Reading a Nanobody Against a BrnT Toxin, One Mutation at a Time

Our target is a BrnT family toxin from Synechococcales, and the chain shown may be only one domain of it. BrnT proteins are ribonuclease toxins, normally held in check by a partner antitoxin called BrnA.

Target sequence: MLPLLPFEFEWDDNKCQRTLQDRGFDFGFASQAFSDPEAFRERDTRLEHGEDRVRLYGQIQKKFVVVFYIERQGRLRIISTRRANSREIQAHRQRRTNASDA

The binder is a nanobody, a single antibody domain that reaches its target mainly through three loops, CDR1, CDR2 and CDR3.

Starting binder: QVQLQESGGGLVQAGGSLRLSCAASGSIVNVLLVGWYRQAPGKQREFVAISGRRFIDYAGSVKGRFTISRDNAKNTVYLQMNSLEPEDTAVYYCNVVSMSGNYWGQGTQVTVSA

Predicted complex (target, then binder):
């Protein structure tokens, strides 16, 4: 048994490839946002049929991204990702500034 | 409470090599990612290397010089750092992402002298 073995993120491979084509990065790259110690998570209730998703705002190197994911049965499924917009970036920076002043 | 512990840091001359190690004090199940980050004085923490099951990546500034690896028998993550430069001077942090949380070590100092 290998306790530090990476557990696989789940995702739809076709959607991951389309995201790479459309946005210039894929879900593998986007998963780095989970390592951001300043990442911010909120529940996204806009989805139909009652399925709750988590929206993660995180920084990967110099990029800010939003990762939409759900947890199911001990796995983490990435649904989609995109670059954060300017308001989301500003909110992320403001949260970091407030934590530092505290 | 699981803690990560880095080791292998120290003082080295430019052009030298170091290997950093990271071990967990207990079991972390459902590990998604392991990684290395660094923070120089007065700067934000920056990405160095990351490894998942289907993904490995490096910061551009270290690509070709640093290698992330694992020894599954020892439950340890490594960062092999070759051709070190003074700009690599920083505290290096190990990171583990799992379903249960985002774990960080306390850091190990790497100092590269000219």
């Amino acid at each position: 048994m290998l306790p530090l073995l990476p557990f696989e993120f789940e995702w739809d491979d076709n959607k991951c490839q389309r995201t790479l084509q459309d946005r210039g990065f894929d879900f593998g790259f986007a998963s780095q946002a989970f390592s951001d110690p300043e990442a911010f998570r909120e529940r996204d209730t806009r989805l139909e049929h009652g399925e709750d998703r988590v929206r993660l705002y995180g920084q990967i190197q110099k990029k800010f991204v939003v990762v939409f994911y759900i947890e199911r049965q001990g796995r983490l499924r990435i649904i989609s990702t995109r670059r954060a917009n300017s308001r989301e970036i500003q909110a992320h920076r403001q949260r970091r500034t407030n934590a530092s002043d505290a | 409470q699981v803690q990560l512990q880095e080791s292998g840091g120290g003082l080295v001359q430019a052009g030298g090599s170091l290997r950093l190690s990271c071990a967990a004090s207990g079991s972390i199940v459902n590990v998604l990612l392991v990684g290395w980050y660094r923070q120089a004085p007065g700067k934000q923490r920056e990405f160095v290397a990351i490894s998942g099951r289907r993904f490995i990546d490096y910061a551009g500034s270290v690509k070709g010089r640093f290698t992330i690896s694992r020894d599954n028998a020892k439950n340890t993550v490594y960062l092999q750092m070759n051709s070190l430069e003074p700009e690599d001077t920083a505290v290096y942090y190990c990171n583990v992402v799992s379903m249960s949380g985002n774990y960080w070590g306390q850091g190990t100092q790497v100092t590269v002298s000219a």

Numbering simply runs along each chain as shown. The site on the target combines a greasy early loop around Pro6, Phe7 and Phe9, with the acid Glu8 among them; a helical stretch from Gly28 to Ser35; and a strand edge near Arg75 and Leu76. In the starting model, binder CDR1 lies on the greasy loop, Arg53 and Arg54 of CDR2 pair with Glu8, and CDR3 spans Phe34, Ser35 and the strand edge. Structures and outcomes alike are computed from interface scores; nothing here has been measured. At each step, mutations go into the best design so far, which I call the template.

1. The first mutation is Asp57Phe, in CDR2. In the template, Asp57 hydrogen-bonds to target Gln32. Per the model, Asp57Phe probably leaves recognition of the target intact, so the template stays as it is. Phe57 gives up the hydrogen bond and lies against Phe29 and Gln32 instead. Presumably the new aromatic packing roughly pays for the lost polar contact.

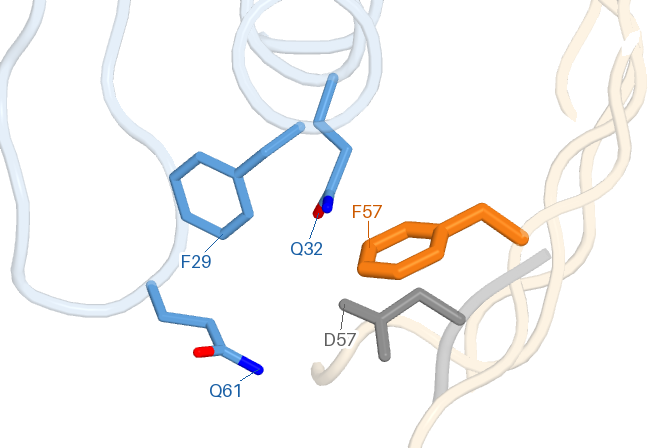
Asp57Phe in close-up, with the old side chain gray, the new one orange and target residues Phe29, Gln32 and Gln61 blue. Only one of the repeated predictions is pictured each time, with dashes for its possible hydrogen bonds; the text follows the consensus of the predictions, so the two can differ.

2. Next comes Ile50Pro, also in CDR2, where Ile50 packs against target Gln32. Affinity annotation (Ile50Pro): a predicted improvement over the template. Pro50 is carried forward. It makes no steady contact itself, but the pose shifts: framework Trp104 now packs on Ser35 and its side chain hydrogen-bonds to that residue's backbone, while Asn102 also packs on Ser35. Leu33 loses Phe9, and Asp57 loses Gln32. The benefit may be indirect, with rigid proline favoring a loop shape that suits this pose.

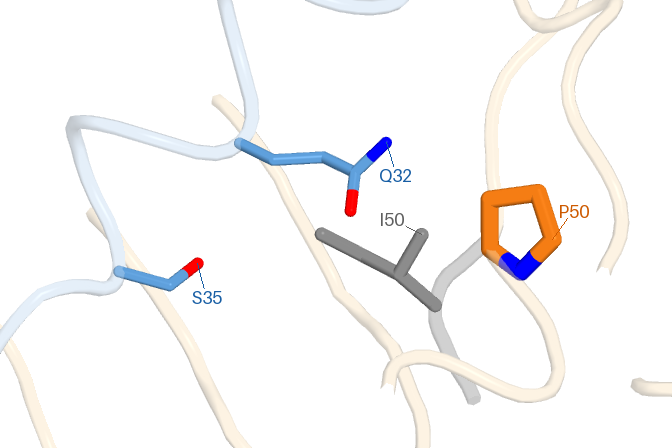
Ile50Pro in close-up, with target residues Gln32 and Ser35.

3. Two CDR1 mutations go in together, Val31Ile and Leu32Asn. Val31 packs on target Pro6 and shares a backbone hydrogen bond with Phe7; Leu32 packs on Phe9 and Leu76. Introduced into this binder, the pair is predicted to be a large setback for binding, and the template stands. The model finds no reliable placement, so new contacts can't be read. Polar Asn32 in a greasy pocket is a plausible culprit, but the pair doesn't separate the two effects.

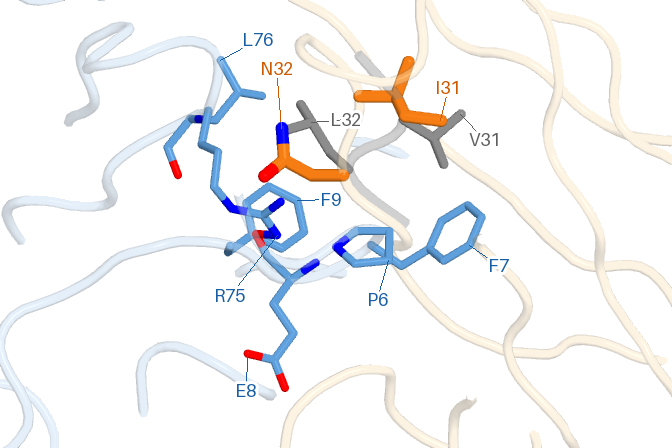
Val31Ile and Leu32Asn in close-up, with target residues including Pro6, Phe7, Phe9 and Leu76.

4. This step combines Val31Arg and Leu33Ile in CDR1, Asp57Gly in CDR2 and Asn95Gly in CDR3. Val31 has the contacts just described, Leu33 only grazes Phe9, Ser31 and Ser35, Asp57 touches nothing steadily, and Asn95 hydrogen-bonds to Ser35. Engineered into the template, the set is predicted to loosen binding to the target sharply, and none of it is kept. Again no dependable pose emerges. Glycine has no side chain to replace Asn95's hydrogen bond, which may contribute, though no single change can be blamed.

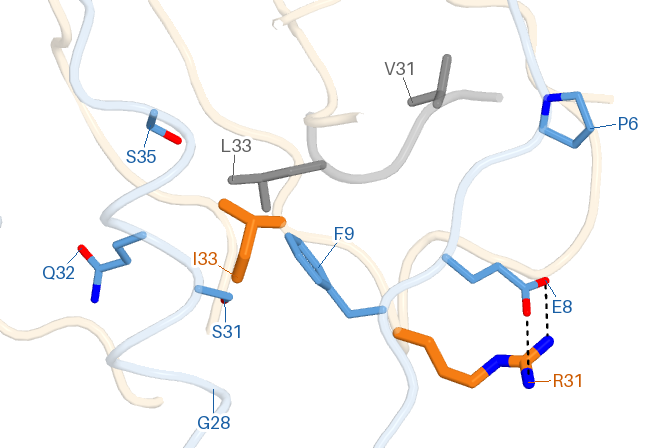
Val31Arg and Leu33Ile in close-up, with target residues including Pro6, Phe9, Ser31 and Ser35.

5. Asp57Phe returns, now paired with Met99Ile in CDR3. Asp57 has no steady contact in this template; Met99 packs on target Glu71, Gly74, Arg75 and Leu76. The double variant's engagement with the target likely intensifies, by prediction, and both mutations join the template. Phe57 packs on Gly28 and Phe29. Ile99 keeps Gly74, Arg75 and Leu76 but leaves Glu71. Elsewhere, Leu32 gains Glu8, Leu33 gains Phe9 and Phe47 gains Ile60, while Arg54 loses Trp11. Added greasy packing fits the gain, but the two contributions remain tangled.

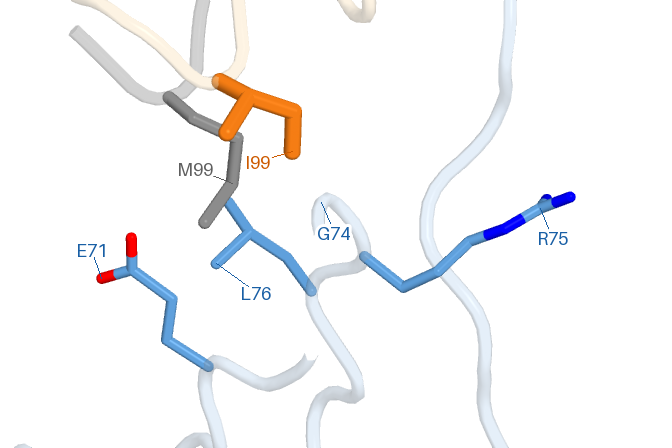
Met99Ile in close-up, with target residues Glu71, Gly74, Arg75 and Leu76.

6. Here Val31Ile in CDR1 is joined by Ile56Ala in CDR2. Val31 now packs on target Leu2, and Ile56 has no steady contact. Val31Ile with Ile56Ala: a much worse binder, the model predicts, so the template is unchanged. The pose moves, leaving Ile31 grazing Glu8 and Ala56 grazing Asp26. Arg54 regains Trp11, and the Asn102 side chain hydrogen-bonds to the backbone of Asp36. However, Phe47 loses Ile60 and Gln61, and Pro50 loses Gln32. That lost packing may explain the drop, without saying which mutation causes it.

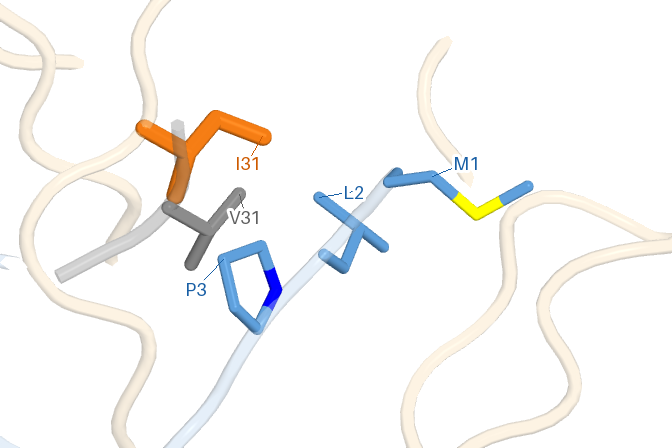
Val31Ile in close-up, with target residues Met1, Leu2 and Pro3.

7. Ser98Thr is a small change in CDR3, at a residue with no steady target contact. Per the model, Ser98Thr probably leaves recognition of the target intact, and the template keeps serine. Thr98 doesn't touch the target steadily either. Swapping one small hydroxyl side chain for another, away from the contacts, would be expected to matter little.

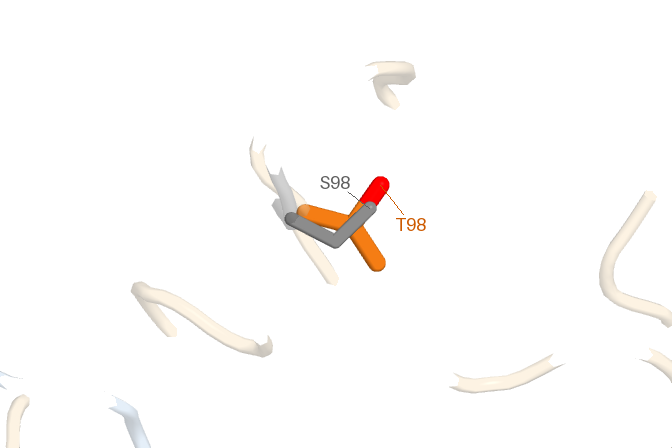
Ser98Thr in close-up, with no target residue near enough to be drawn.

8. Pro50Ile reverses the earlier CDR2 change within the newer template, where Pro50 packs on target Gln32. Affinity annotation (Pro50Ile): a large predicted decline from the template, which retains proline. Ile50 still packs on Gln32, so the difference isn't in that contact. Leu32 loses Leu76, Phe47 loses Ile60, and Asn102 no longer packs on Ser35. Losing proline's rigidity may let the surrounding arrangement loosen.

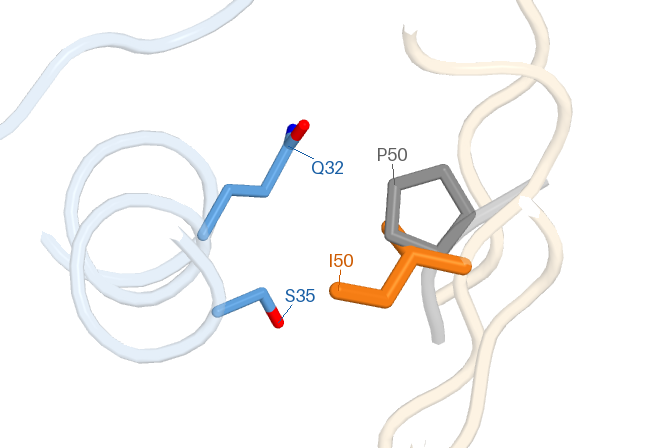
Pro50Ile in close-up, with target residues Gln32 and Ser35.

9. Four mutations arrive together: Leu32Val in CDR1, Phe55Leu in CDR2, and Ile99Phe and Asn102Asp in CDR3. Leu32 packs on target Phe7, Glu8, Phe9 and Leu76; Phe55 on Gly28; Ile99 on Gly74, Arg75 and Leu76. Asn102 packs on Ser35, and its side chain hydrogen-bonds to the backbones of Phe34 and Ser35. Introduced into this binder, the set is predicted to be a severe setback for binding, and the template holds. With no trustworthy pose, the contacts can't assign the blame. All four positions were in use, so disturbing them together is risky.

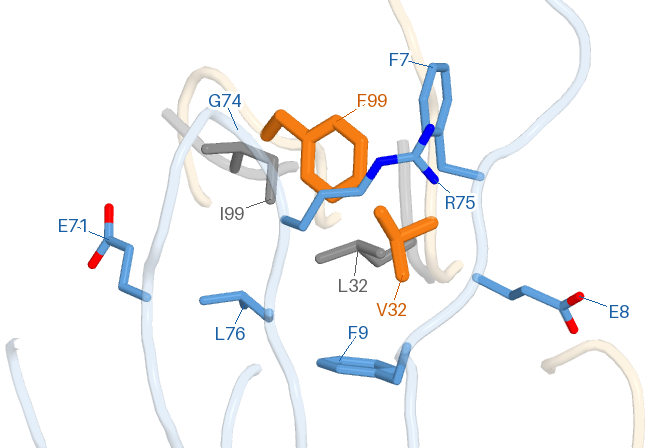
Leu32Val and Ile99Phe laid onto the earlier design's pose, with target residues including Phe7, Phe9, Arg75 and Leu76.

10. Now Leu33Phe in CDR1 and Ala59Thr at the end of CDR2. Leu33 packs on target Phe9, while Ala59 has no steady contact. Engineered into the template, the pair is predicted to loosen binding to the target greatly, and neither is adopted. The model can't place this variant confidently. The larger ring at position 33 may be too bulky for the space, but Ala59Thr isn't ruled out as a cause.

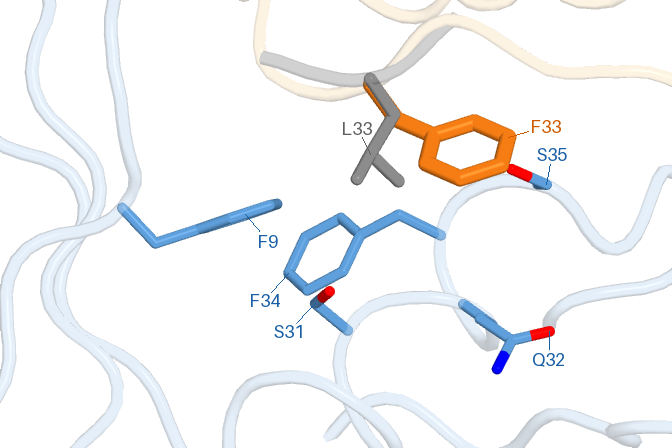
Leu33Phe laid onto the earlier design's pose, with target residues including Phe9, Ser31, Gln32 and Ser35.

11. Ile99Gln tests CDR3 alone, where Ile99 packs on target Gly74, Arg75 and Leu76. The Ile99Gln variant's engagement with the target likely fades, by prediction, and isoleucine remains in the template. Gln99 keeps only Gly74. Val31 gains Pro6, but Leu32 loses Glu8. A polar side chain probably makes a poorer partner for the greasy part of this strand edge.

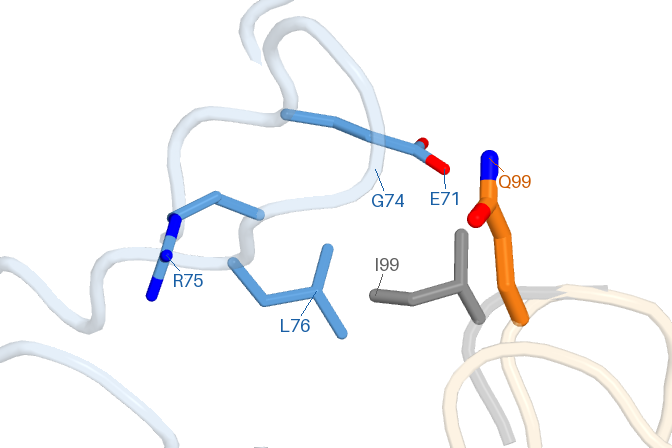
Ile99Gln in close-up, with target residues Glu71, Gly74, Arg75 and Leu76.

12. Phe55Ser in CDR2 comes with Ile99Val in CDR3. Phe55 packs on target Gly28; Ile99 has the contacts just given. Phe55Ser with Ile99Val: a worse binder, by prediction, and the template doesn't change. Ser55 loses its steady contact, whereas Val99 keeps the same neighbors as isoleucine. Phe57 also gains Gln32. The missing aromatic ring at position 55 is the more visible loss, but slightly smaller Val99 could contribute too.

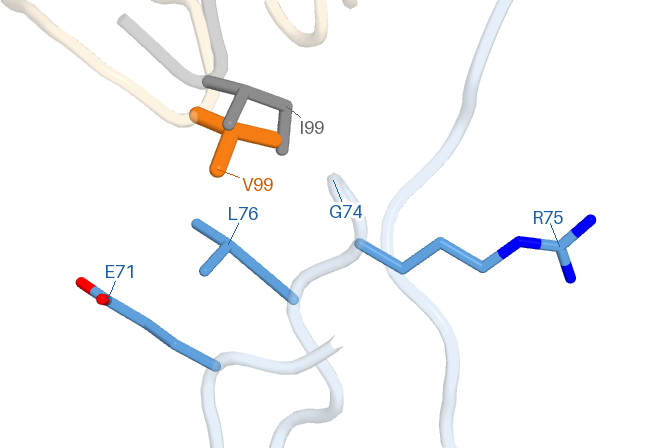
Ile99Val in close-up, with target residues Glu71, Gly74, Arg75 and Leu76.

13. Val97Ile, in CDR3, enlarges a residue that packs on target Phe34 and Ser35. Per the model, Val97Ile probably impairs recognition of the target, and valine stays in the template. Ile97 packs on the same two residues, and Val31 even gains Pro6. The listed contacts don't explain the decline; slight crowding from the extra carbon is only a possibility.

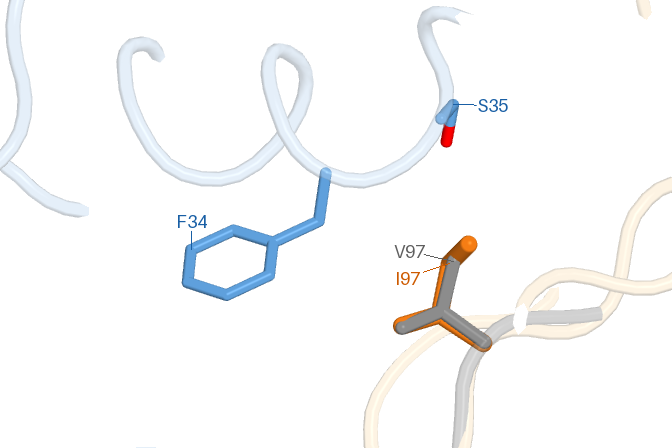
Val97Ile in close-up, with target residues Phe34 and Ser35.

14. Ile99Arg returns to the CDR3 residue that packs on target Gly74, Arg75 and Leu76. Affinity annotation (Ile99Arg): a large predicted decline from the template, which is left alone. Arg99 forms a salt bridge with Glu71 and still packs on Gly74, but its packing on Arg75 and Leu76 is gone. The new charge pair apparently doesn't repay that lost packing.

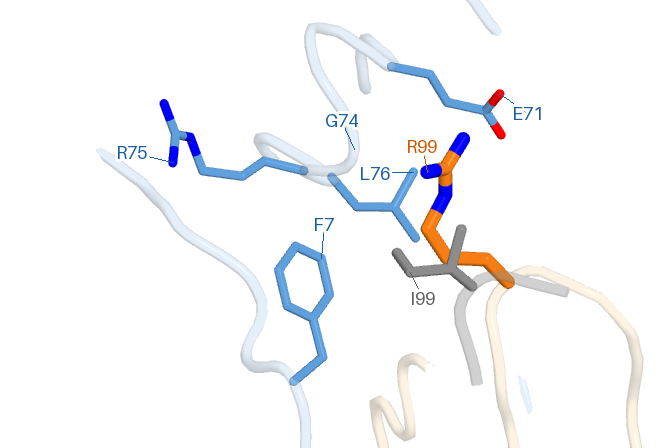
Ile99Arg in close-up, with target residues including Glu71, Gly74, Arg75 and Leu76.

15. This step groups Val29Asn, Val31Ile and Val34Met in CDR1 with Ser98Thr in CDR3. Only Val31 has a steady contact, with target Leu2. Introduced into this binder, the group is a predicted improvement for binding, and all four mutations enter the template. Ile31 now packs on Leu5, Met34 grazes Leu5, and Asn29 grazes Phe7; Thr98 remains out of contact. Extra greasy surface near Leu5 may help. Ser98Thr was neutral alone, so the gain more likely involves the CDR1 changes, though they aren't separated.

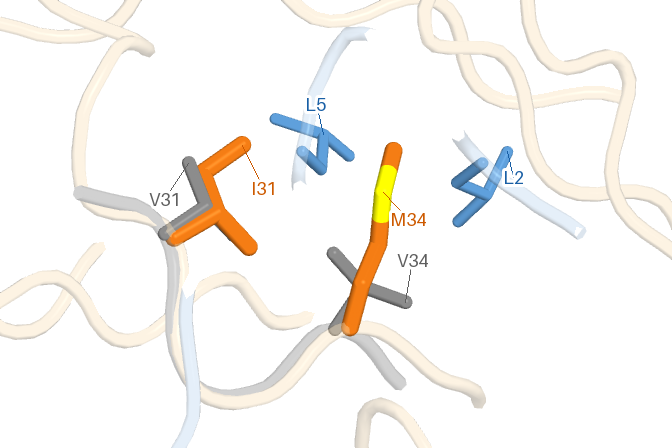
Val31Ile and Val34Met in close-up, with target residues Leu2 and Leu5.

16. Ile28Trp and Leu32Arg in CDR1 join Phe57Asp in CDR2 and Ile99Trp in CDR3. Ile28 has no steady contact. Leu32 packs on target Phe7, Glu8, Phe9 and Leu76, Phe57 on Gly28 and Phe29, and Ile99 on Phe7, Gly74, Arg75 and Leu76. Engineered into the template, the set is predicted to loosen binding to the target heavily, and it is set aside. No firm pose results. Charges replacing greasy side chains at 32 and 57 are plausible causes, but not isolated ones.

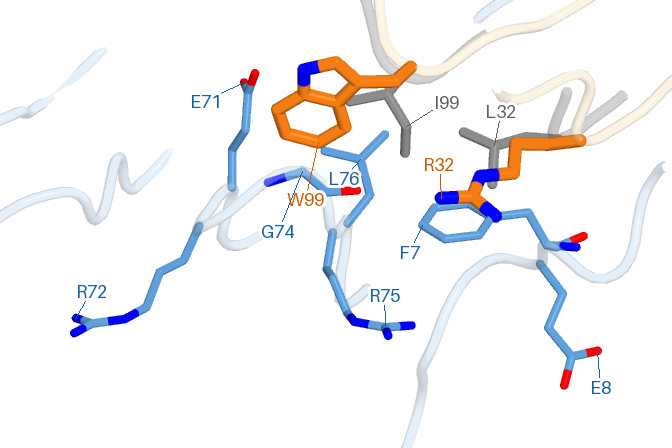
Leu32Arg and Ile99Trp laid onto the earlier design's pose, with target residues including Phe7, Glu8, Arg75 and Leu76.

17. Another set of four: Asn30Ser in CDR1, Pro50Ile in CDR2, and Ile99Phe and Asn102Met in CDR3. Asn30 packs on target Phe7, Pro50 on Gln32, and Ile99 as in the previous step. Asn102 packs on Ser35, with its side chain hydrogen-bonded to the backbones of Phe34 and Ser35. The combined variant's engagement with the target likely fades badly, the model predicts, so the template is retained. Its pose is unresolved. Methionine can't replace asparagine's side-chain hydrogen bonds, one likely cost among several.

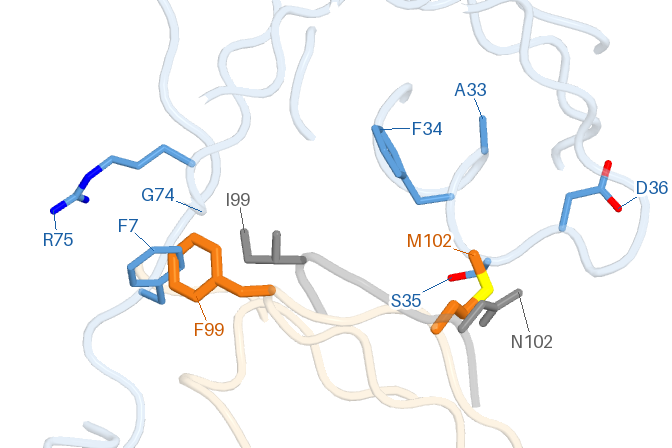
Ile99Phe and Asn102Met laid onto the earlier design's pose, with target residues including Phe7, Phe34, Ser35 and Arg75.

18. Ile28Met and Leu32Pro in CDR1 are combined with Arg53Ile in CDR2 and Ile99Trp in CDR3. Ile28 lacks a steady contact, and Leu32 and Ile99 sit in the greasy contacts described above. Arg53 packs on target Glu8, and its side chain hydrogen-bonds to the backbone of Pro6. Ile28Met, Leu32Pro, Arg53Ile and Ile99Trp together: a far worse binder, by prediction, and the template carries on without them. No pose can be trusted here. Isoleucine at 53 can't supply arginine's charge or hydrogen bond, but the other changes may matter as much.

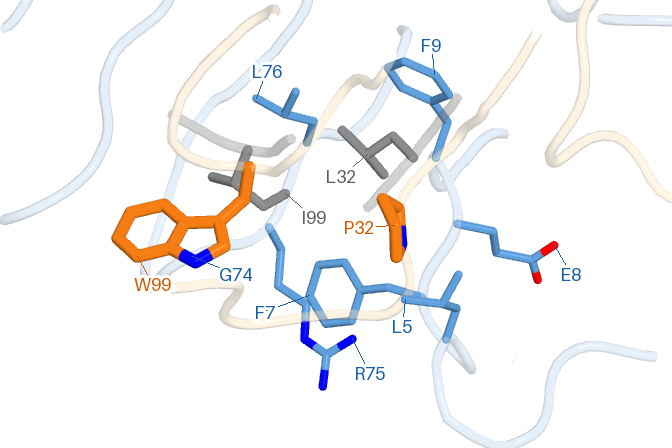
Leu32Pro and Ile99Trp laid onto the earlier design's pose, with target residues including Phe7, Glu8, Phe9 and Leu76.

19. Arg53Gly and Arg54Asp alter neighboring CDR2 residues. Arg53 contacts target Pro6 and Glu8 as before, and Arg54 forms a salt bridge with Glu8. Per the model, the pair probably impairs recognition of the target severely, and the template keeps both arginines. The variant has no dependable pose. Asp54 would put a negative charge where a positive one meets Glu8, so repulsion is a reasonable inference, with the loss of Arg53 mixed in.

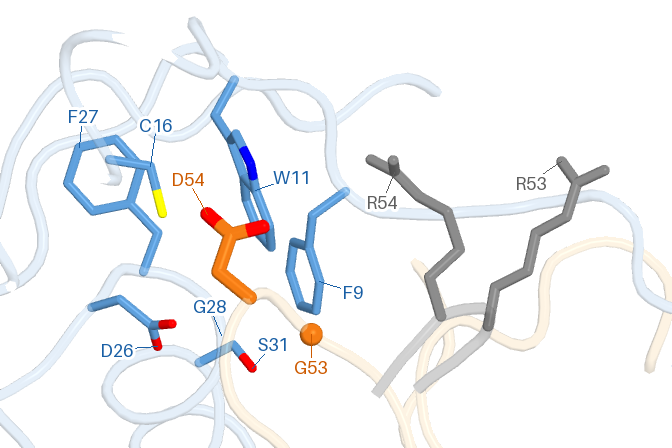
Arg53Gly and Arg54Asp laid onto the earlier design's pose, with target residues including Phe9, Trp11, Asp26 and Gly28.

The overall best is the template formed at step 15, predicted to be far better than the start. It carries Val29Asn, Val31Ile, Val34Met, Ile50Pro, Asp57Phe, Ser98Thr and Met99Ile.

Best design: QVQLQESGGGLVQAGGSLRLSCAASGSINNILLMGWYRQAPGKQREFVAPSGRRFIFYAGSVKGRFTISRDNAKNTVYLQMNSLEPEDTAVYYCNVVTISGNYWGQGTQVTVSA

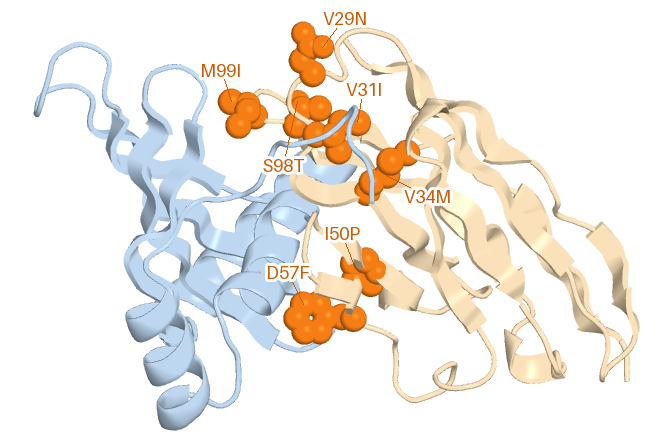
The whole final complex, target pale blue and binder pale orange, with side chains that differ from the start shown as orange spheres.

So what does this target want from a binder? The predictions favor a greasy CDR1 against the early loop. Leu32 and Leu33 do that work, and every replacement tried at either falls in a group that loses heavily. Ile31 is context-dependent: it appears in losing pairs and in the final gain.

In CDR2, the predictions favor Pro50, since returning it to isoleucine alone costs a great deal. They also favor arginines at 53 and 54 facing acidic Glu8; avoid removing or reversing that charge, although the two positions were never separated. Aromatic residues at 55 and 57 suit the Gly28 and Phe29 area, with less certainty, because Asp57Phe alone was neutral in the starting design.

In CDR3, position 99 wants a medium-sized greasy side chain. Glutamine and arginine each lose there alone; valine, phenylalanine and tryptophan lose only in company. Val97 is best left unenlarged. Keep Asn95 and Asn102 for their hydrogen bonds around Phe34 and Ser35, remembering that their replacements were tested only in groups. Position 98, away from the contacts, tolerates serine or threonine. Above all, the predictions warn against putting charge or polarity into the greasy contacts, even when, as with Arg99, it finds a salt bridge.